The surface at stake here is a run of β-strand on a thioesterase from Actinomycetota, together with a short stretch of neighbouring helix. The strand offers backbone groups for pairing and a mixed row of side chains: greasy valines and leucine at one end, then a lysine, acids and a tyrosine. The binder is a small protein of 92 residues that lays a strand of its own alongside. Every structure and every binding effect described here is computed, not measured in a laboratory.

Target sequence: MVDLTFQFMATDDRSEIQIRSRWGEIDSNGHMRNVAYLDISANSRMEFFNANGYTLTEFFGAGLGPVVLKDEIEYKREVRLAEDLTVTNELAGISEDNTRFIFRNQFIKANGKLACKISSLVAFFDLATRKMIAPPENLMKAILSLPRSEDFSTIAQ
Starting binder sequence: DDELREALLEVVRKYPDDGVEVDVEEDGDRIRVRIRFFEDGEIKAEVILVLDPDGDIIAQIFDYKNDFVLTEEQQRLAREVAREVADALASQ

The two are predicted to dock like this:
Amino acid sequence: MVDLTFQFMATDDRSEIQIRSRWGEIDSNGHMRNVAYLDISANSRMEFFNANGYTLTEFFGAGLGPVVLKDEIEYKREVRLAEDLTVTNELAGISEDNTRFIFRNQFIKANGKLACKISSLVAFFDLATRKMIAPPENLMKAILSLPRSEDFSTIAQ
Amino acid sequence: DDELREALLEVVRKYPDDGVEVDVEEDGDRIRVRIRFFEDGEIKAEVILVLDPDGDIIAQIFDYKNDFVLTEEQQRLAREVAREVADALASQ
């Protein structure tokens, strides 16, 4: 497993994280693999929750499982080996019943150009009942502390 | 067209089960490749690849149906199918 979070420079709240592409993330043409973006997205999101008061231990203690229902990935520009990227965390949507969230990551090259944008529809499940639930108060607080995307909106049911 | 479809069928035939369906359609100047995973005749997950006119993948959509969670193997297969389709298109 490649640890993409070491040597990160980040804002205090982890809404932006610096990463460097690594050997295992690069395809045979020397460009970043498409699946690497999804791994970085998931890790960046969990790092944000951890830094903002809702840790992995708290997820397990609450019997709560985050489940990605849908990933949408837009590829804009290639990323090369050892290239530095800024990865943002944003909130792009909340359902009316607070059970589903759209989280957004933007992968930004050192020249300020967008390399990739990911939108993930995430629900939180009570692991015992397998039902979607609204997040516990501390997790909801962490989610709401995310910067809002410019296109933030309510998710239709 | 026939060559693309044959390449896609060969990707599907790599699976031990008959639980995968691949469709290709044009959407303006883009190509959409839809990969559906079935269990017991029911669609459990869907992957859509959006390709530009040069055959480069510009978007991917993974839809993991509400009451179904893809296994790690199924998720890996979806990504592998996506990669093999992109490689086939790039070689045209």

On the target, the strand residues are Val67 to Tyr75 and the helix residues are Asn34, Val35 and Leu38. In the starting model, the binder's strand 4 pairs backbone to backbone with the target: Ile58 with Tyr75, Gln60 with Ile73, and Phe62 with Asp71. The binder's Tyr64, in the loop that follows, does the same with Leu69. Each round edits the working design, meaning the best one so far.

Problem: Ile58 sits in the binder's strand 4, and its recorded contact with the target is a backbone hydrogen bond to Tyr75. What does the edit I58L do?

Solution: Predicted binding is essentially unchanged, and the working design stays as it was. Leu58 keeps the backbone hydrogen bond to the target's Tyr75. Leucine is also nonpolar and similar in size, which probably explains the small effect.

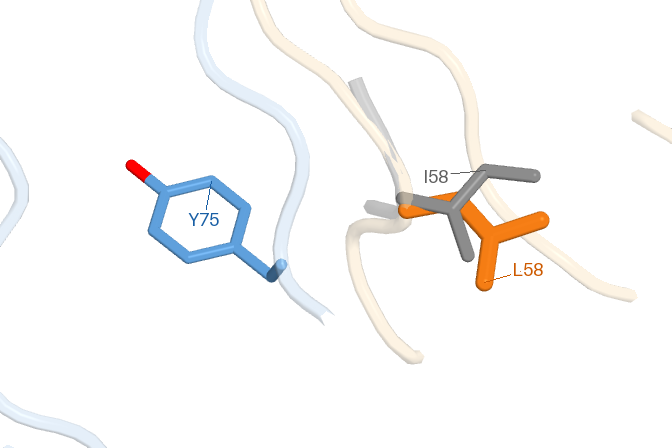
Close-up of I58L, with the old side chain gray, the new one orange and the target's Tyr75 blue. Throughout, dashed lines are the polar contacts of just the one model drawn; the text goes by what most predictions agree on, which may be fewer bonds.

Problem: Two strand residues change together, I58Y and Q60Y. Gln60 pairs with the target's Ile73 through its backbone, and also hydrogen-bonds to and packs against Tyr75. Can two tyrosines take over?

Solution: The pair is predicted to bind far worse, and neither edit is kept. The model finds no dependable placement for this variant, so its contacts cannot explain the loss. Two bulky aromatic rings may simply be too large here, but the round cannot say which one matters more.

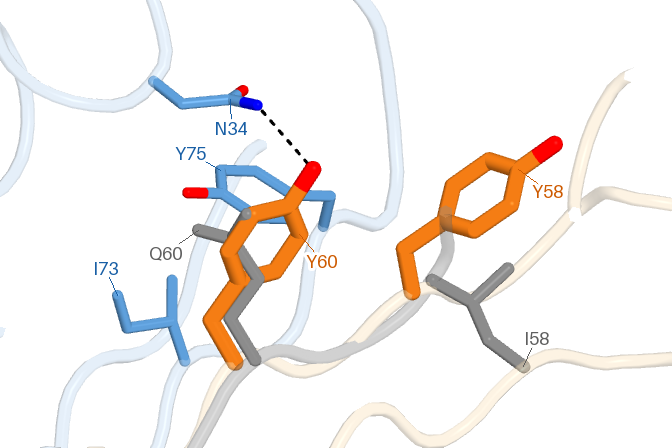
Close-up of Q60Y and I58Y, with the target's Asn34, Ile73 and Tyr75.

Problem: Asp63, at the end of the binder's strand 4, only grazes the target's Leu69 and Lys70. Does the greasy edit D63L help?

Solution: No; a large predicted loss follows, and Asp63 stays. The variant's pose is not reliable enough to read contacts from. One plausible reason is charge: leucine removes a negative group from the neighbourhood of the target's positive Lys70.

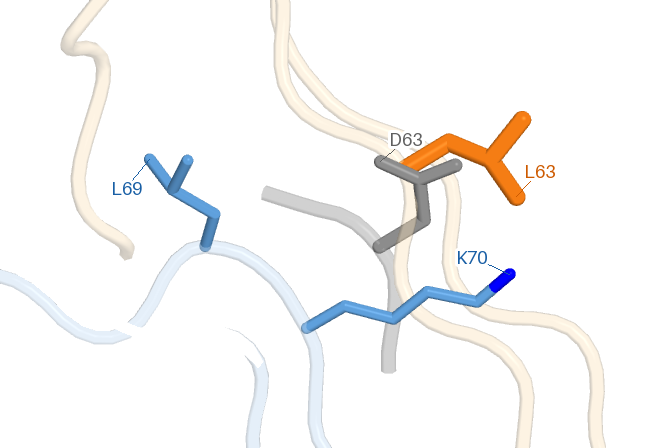
Close-up of D63L, laid onto the earlier design's pose, with the target's Leu69 and Lys70.

Problem: Back at Ile58, the edit is now I58T, which gives a smaller and more polar side chain. Is the backbone pairing with Tyr75 enough to carry it?

Solution: This edit is predicted to weaken binding severely, so Ile58 remains. The model again gives no trustworthy pose. Since leucine was tolerated here, the likely problem is the loss of nonpolar bulk, perhaps needed within the binder itself.

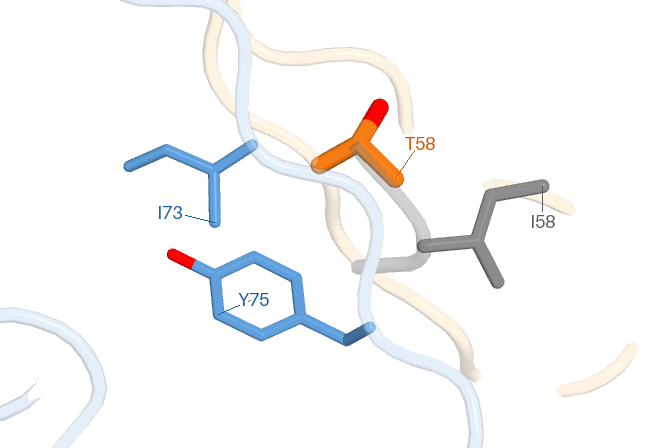
Close-up of I58T, laid onto the earlier design's pose, with the target's Ile73 and Tyr75.

Problem: Ala59, in the same binder strand, makes only slight contact with the target's Ile73, Glu74 and Tyr75. What does a long, positive side chain do in the edit A59K?

Solution: Predicted binding is improved, and A59K joins the working design. Lys59 packs against the target's Glu72 and Glu74 and forms a salt bridge with Glu72. Opposite charges meeting where alanine offered little is the probable source of the gain.

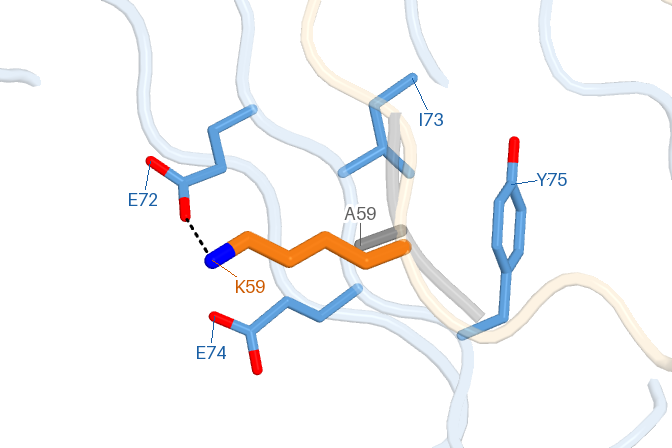
Close-up of A59K, with the target's Glu72, Ile73, Glu74 and Tyr75.

Problem: Two edits arrive together: I57W, in the loop before strand 4, and F62Q, within the strand. Ile57 packs against the target's Tyr75, while Phe62 packs against Asp71 and Ile73. Is the exchange worthwhile?

Solution: The double edit is predicted to bind worse, and the working design is unaltered. Trp57 keeps Tyr75 and adds packing on the target's Asn34. Gln62 retains its backbone bond to Asp71 but loses the side-chain packing, and Lys59 no longer packs on Glu74. Swapping a nonpolar side chain for a polar one at 62 may contribute, though the two edits are not separated.

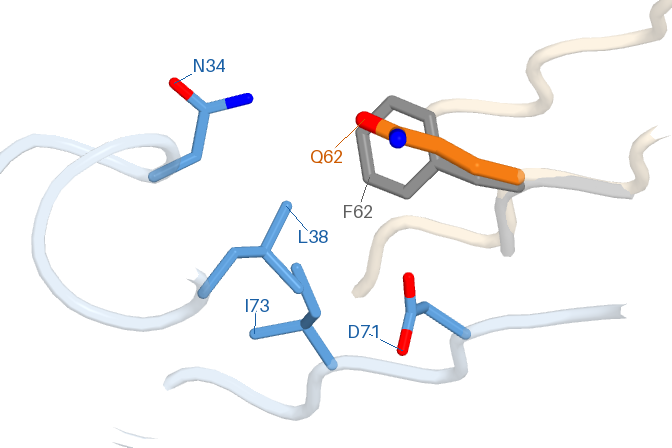
Close-up of F62Q, with the target's Asn34, Leu38, Asp71 and Ile73.

Problem: In the working design, Gln60 hydrogen-bonds to the target's Asn34 and Tyr75, besides pairing with Ile73. What if those polar contacts are given up through Q60M?

Solution: Predicted binding holds level, and glutamine stays. Met60 keeps the backbone bond to Ile73 and the packing on Tyr75, but loses the hydrogen bonds to Asn34 and Tyr75. Methionine's nonpolar character may offset that loss.

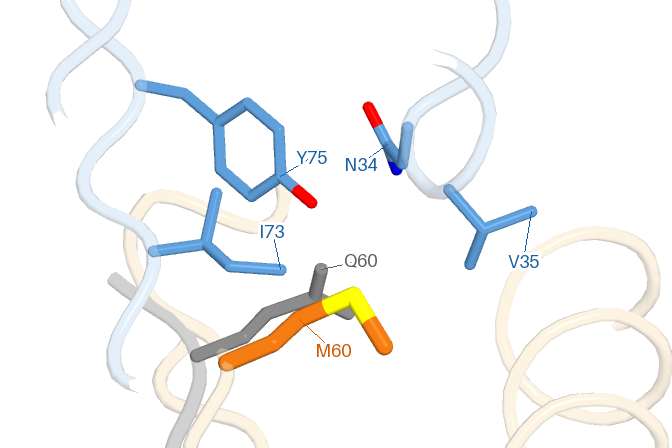
Close-up of Q60M, with the target's Asn34, Val35, Ile73 and Tyr75.

Problem: The next pair is Q60E, in the strand, and D67E, in a loop where Asp67 just touches the target's Val67. Both leave the binder with an acid at the edited position. Do they help?

Solution: Together they are predicted to strengthen binding, and both are carried forward. The contacts do not explain why. Glu60 repeats every contact of Gln60, Glu67 has no steady contact with the target, and packing by Ile57 on Tyr75 and by Phe62 on Asp71 disappears. The gain belongs to the pair.

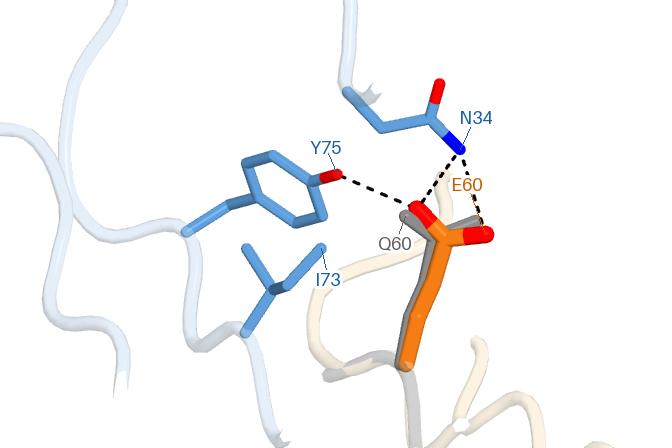
Close-up of Q60E, with the target's Asn34, Ile73 and Tyr75.

Problem: Now E60M is combined with Y64G. The binder's Tyr64 packs along the target's Val68, Leu69, Lys70 and Asp71, hydrogen-bonds to Asp71, and pairs with Leu69 through its backbone. How much does the interface depend on these side chains?

Solution: A great deal, it seems: the predicted loss is large, and both edits are dropped. Met60 gains packing on Ile73 but loses the hydrogen bonds to Asn34 and Tyr75. Gly64 keeps only the backbone bond to Leu69. Glycine has no side chain to replace tyrosine's broad contact, a likely factor, although the pair was tried only as a pair.

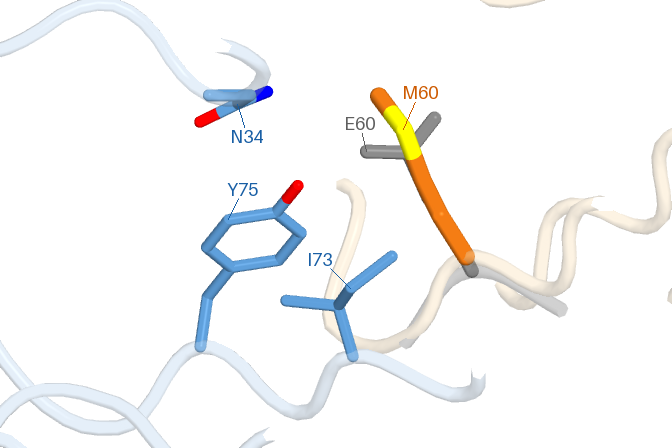
Close-up of E60M, with the target's Asn34, Ile73 and Tyr75.

Problem: I58L returns, this time beside K59E, which reverses the charge facing the target's acids. What happens?

Solution: Predicted binding is sharply reduced, and the working design stands. Leu58 keeps its backbone bond to Tyr75, but Glu59 loses the salt bridge with Glu72 and sits close to the target's Glu74, another negative charge. Because I58L alone made little difference earlier, repulsion at 59 is the more likely culprit, though K59E was not tested by itself.

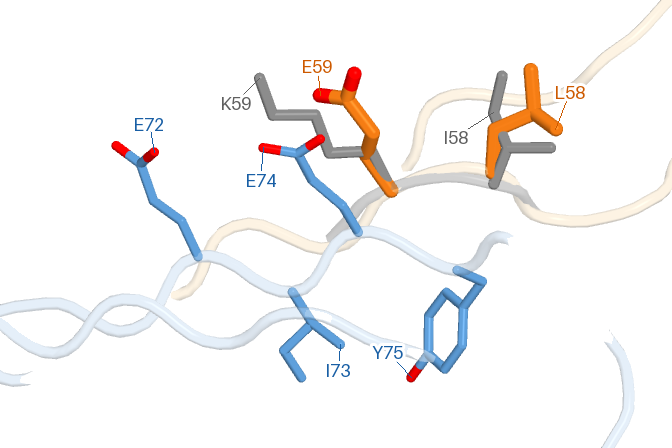
Close-up of K59E and I58L, with the target's Glu72, Ile73, Glu74 and Tyr75.

Problem: Two aromatic edits come next, E60W and Y64F. The second removes only a hydroxyl group from Tyr64. Are they tolerated?

Solution: Not as a pair, which is predicted to bind far worse; Glu60 and Tyr64 stay. With no dependable pose, the new contacts are unknown. Both edits remove polar groups from residues that hydrogen-bond to the target, which may matter, but the blame cannot be divided.

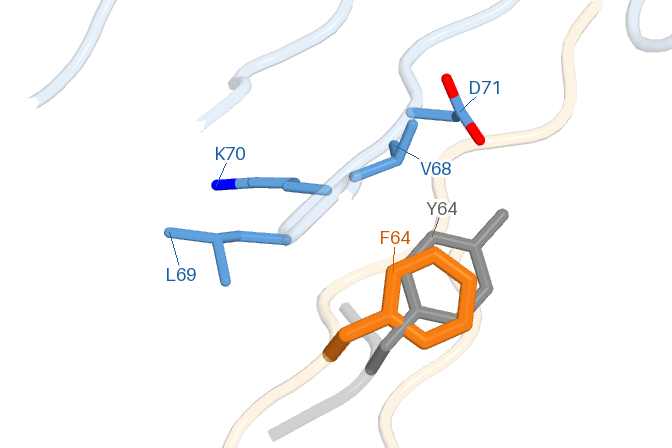
Close-up of Y64F, laid onto the earlier design's pose, with the target's Val68, Leu69, Lys70 and Asp71.

Problem: Consider E60L with F62E, which makes position 60 greasy and position 62 acidic. In the working design, Phe62 packs against the target's Leu38 and Ile73. Does the reversal work?

Solution: It brings another large predicted loss, and neither edit is retained. The variant has no reliable pose. A negative charge replacing a nonpolar side chain near Leu38 and Ile73 is a reasonable suspect, but E60L could share the responsibility.

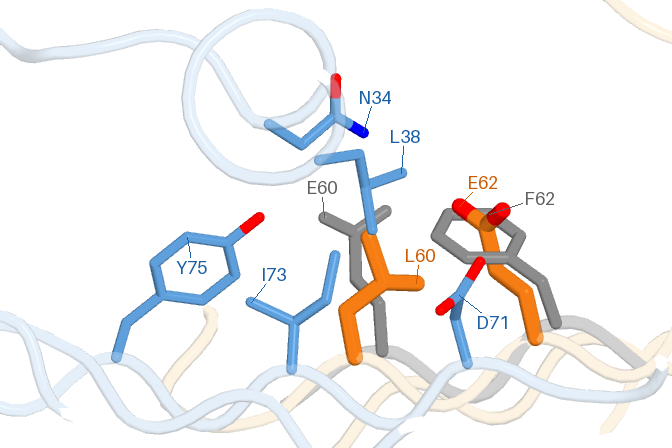
Close-up of E60L and F62E, laid onto the earlier design's pose, with the target's Asn34, Leu38, Asp71, Ile73 and Tyr75.

Problem: K59E appears again, now with Y64R. The first edit puts a negative charge opposite the target's acids; the second puts a positive one near Asp71. Do they balance?

Solution: They do not, and the variant is predicted to bind much worse; the working design is unchanged. Its pose is too uncertain to show what replaces the old contacts. Losing the attraction between Lys59 and Glu72 fits the result, yet the effect of Y64R cannot be separated from it.

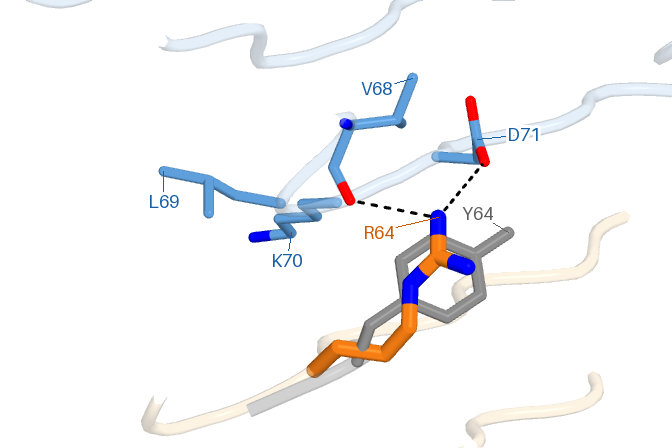
Close-up of Y64R, with the target's Val68, Leu69, Lys70 and Asp71.

Problem: Y64D is paired with F68W. The binder's Phe68, in a loop, packs on the target's Val67. Can a larger ring there compensate for a small acid at 64?

Solution: Evidently not, as predicted binding falls steeply and both edits are set aside. Trp68 keeps Val67 and adds the target's Arg130, while the binder's Asp63 gains a salt bridge with Lys70. Asp64, however, keeps only the backbone bond to Leu69. The lost tyrosine packing probably outweighs these gains, though F68W is not tested alone.

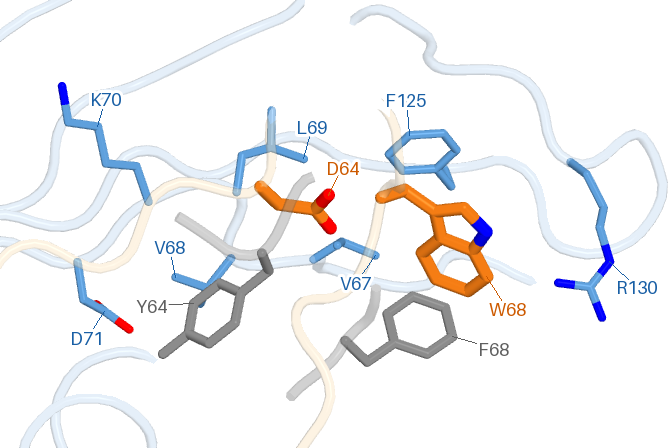
Close-up of Y64D and F68W, with the target's Val67, Val68, Leu69, Lys70, Asp71, Phe125 and Arg130.

Problem: Phe62 is edited once more, to a smaller nonpolar side chain: F62I. Is the aromatic ring needed?

Solution: Apparently it is not, for the edit is predicted to bind better and enters the working design. Ile62 keeps the backbone bond to Asp71 but gives up packing on Leu38 and Ile73. Elsewhere, Ile57 packs on Tyr75 again, Glu60 shifts its packing from Tyr75 to Ile73, and the binder's Arg79 hydrogen-bonds to Tyr75. These rearrangements may account for the gain, but the contacts do not settle it.

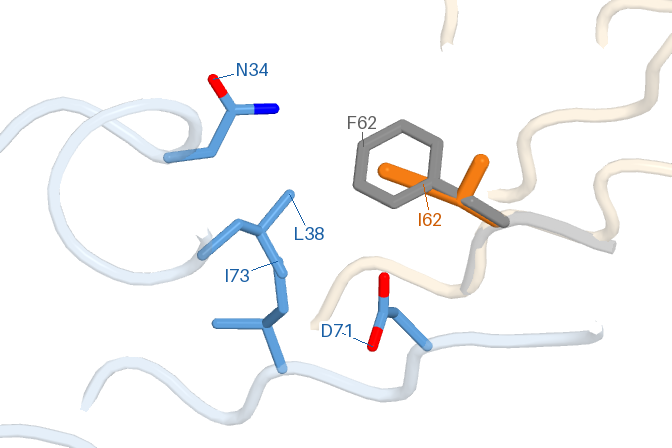
Close-up of F62I, with the target's Asn34, Leu38, Asp71 and Ile73.

The best design overall carries A59K, Q60E, D67E and F62I, and is predicted to bind far better than the starting design.

Final binder sequence: DDELREALLEVVRKYPDDGVEVDVEEDGDRIRVRIRFFEDGEIKAEVILVLDPDGDIIKEIIDYKNEFVLTEEQQRLAREVAREVADALASQ

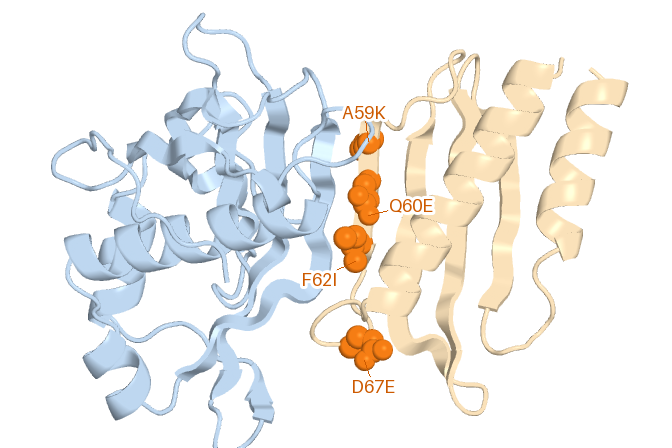
The whole final complex, with the target pale blue, the binder pale orange, and the side chains that differ from the start shown as orange spheres.

What this target wants, as far as the predictions go, is a well-paired strand with side chains matched to each neighbour. At 58, they favor a nonpolar residue such as isoleucine or leucine; threonine fares badly, as does tyrosine when paired with Q60Y. At 59, they favor lysine, facing the target's Glu72 and Glu74, and advise against an acid there, although both tests of glutamate included a second edit. At 60, glutamate is the preferred choice, with its advantage shared with D67E; methionine merely matches glutamine, and the larger or greasier replacements fail in company with other edits. At 62, isoleucine is favored over phenylalanine, while polar or charged substitutes do poorly in combinations. Asp63 is best left alone, near the target's Lys70. Tyr64 also deserves keeping for its broad packing and its hydrogen bond to Asp71: every variant containing a replacement is predicted to be far worse, though none tests that position alone.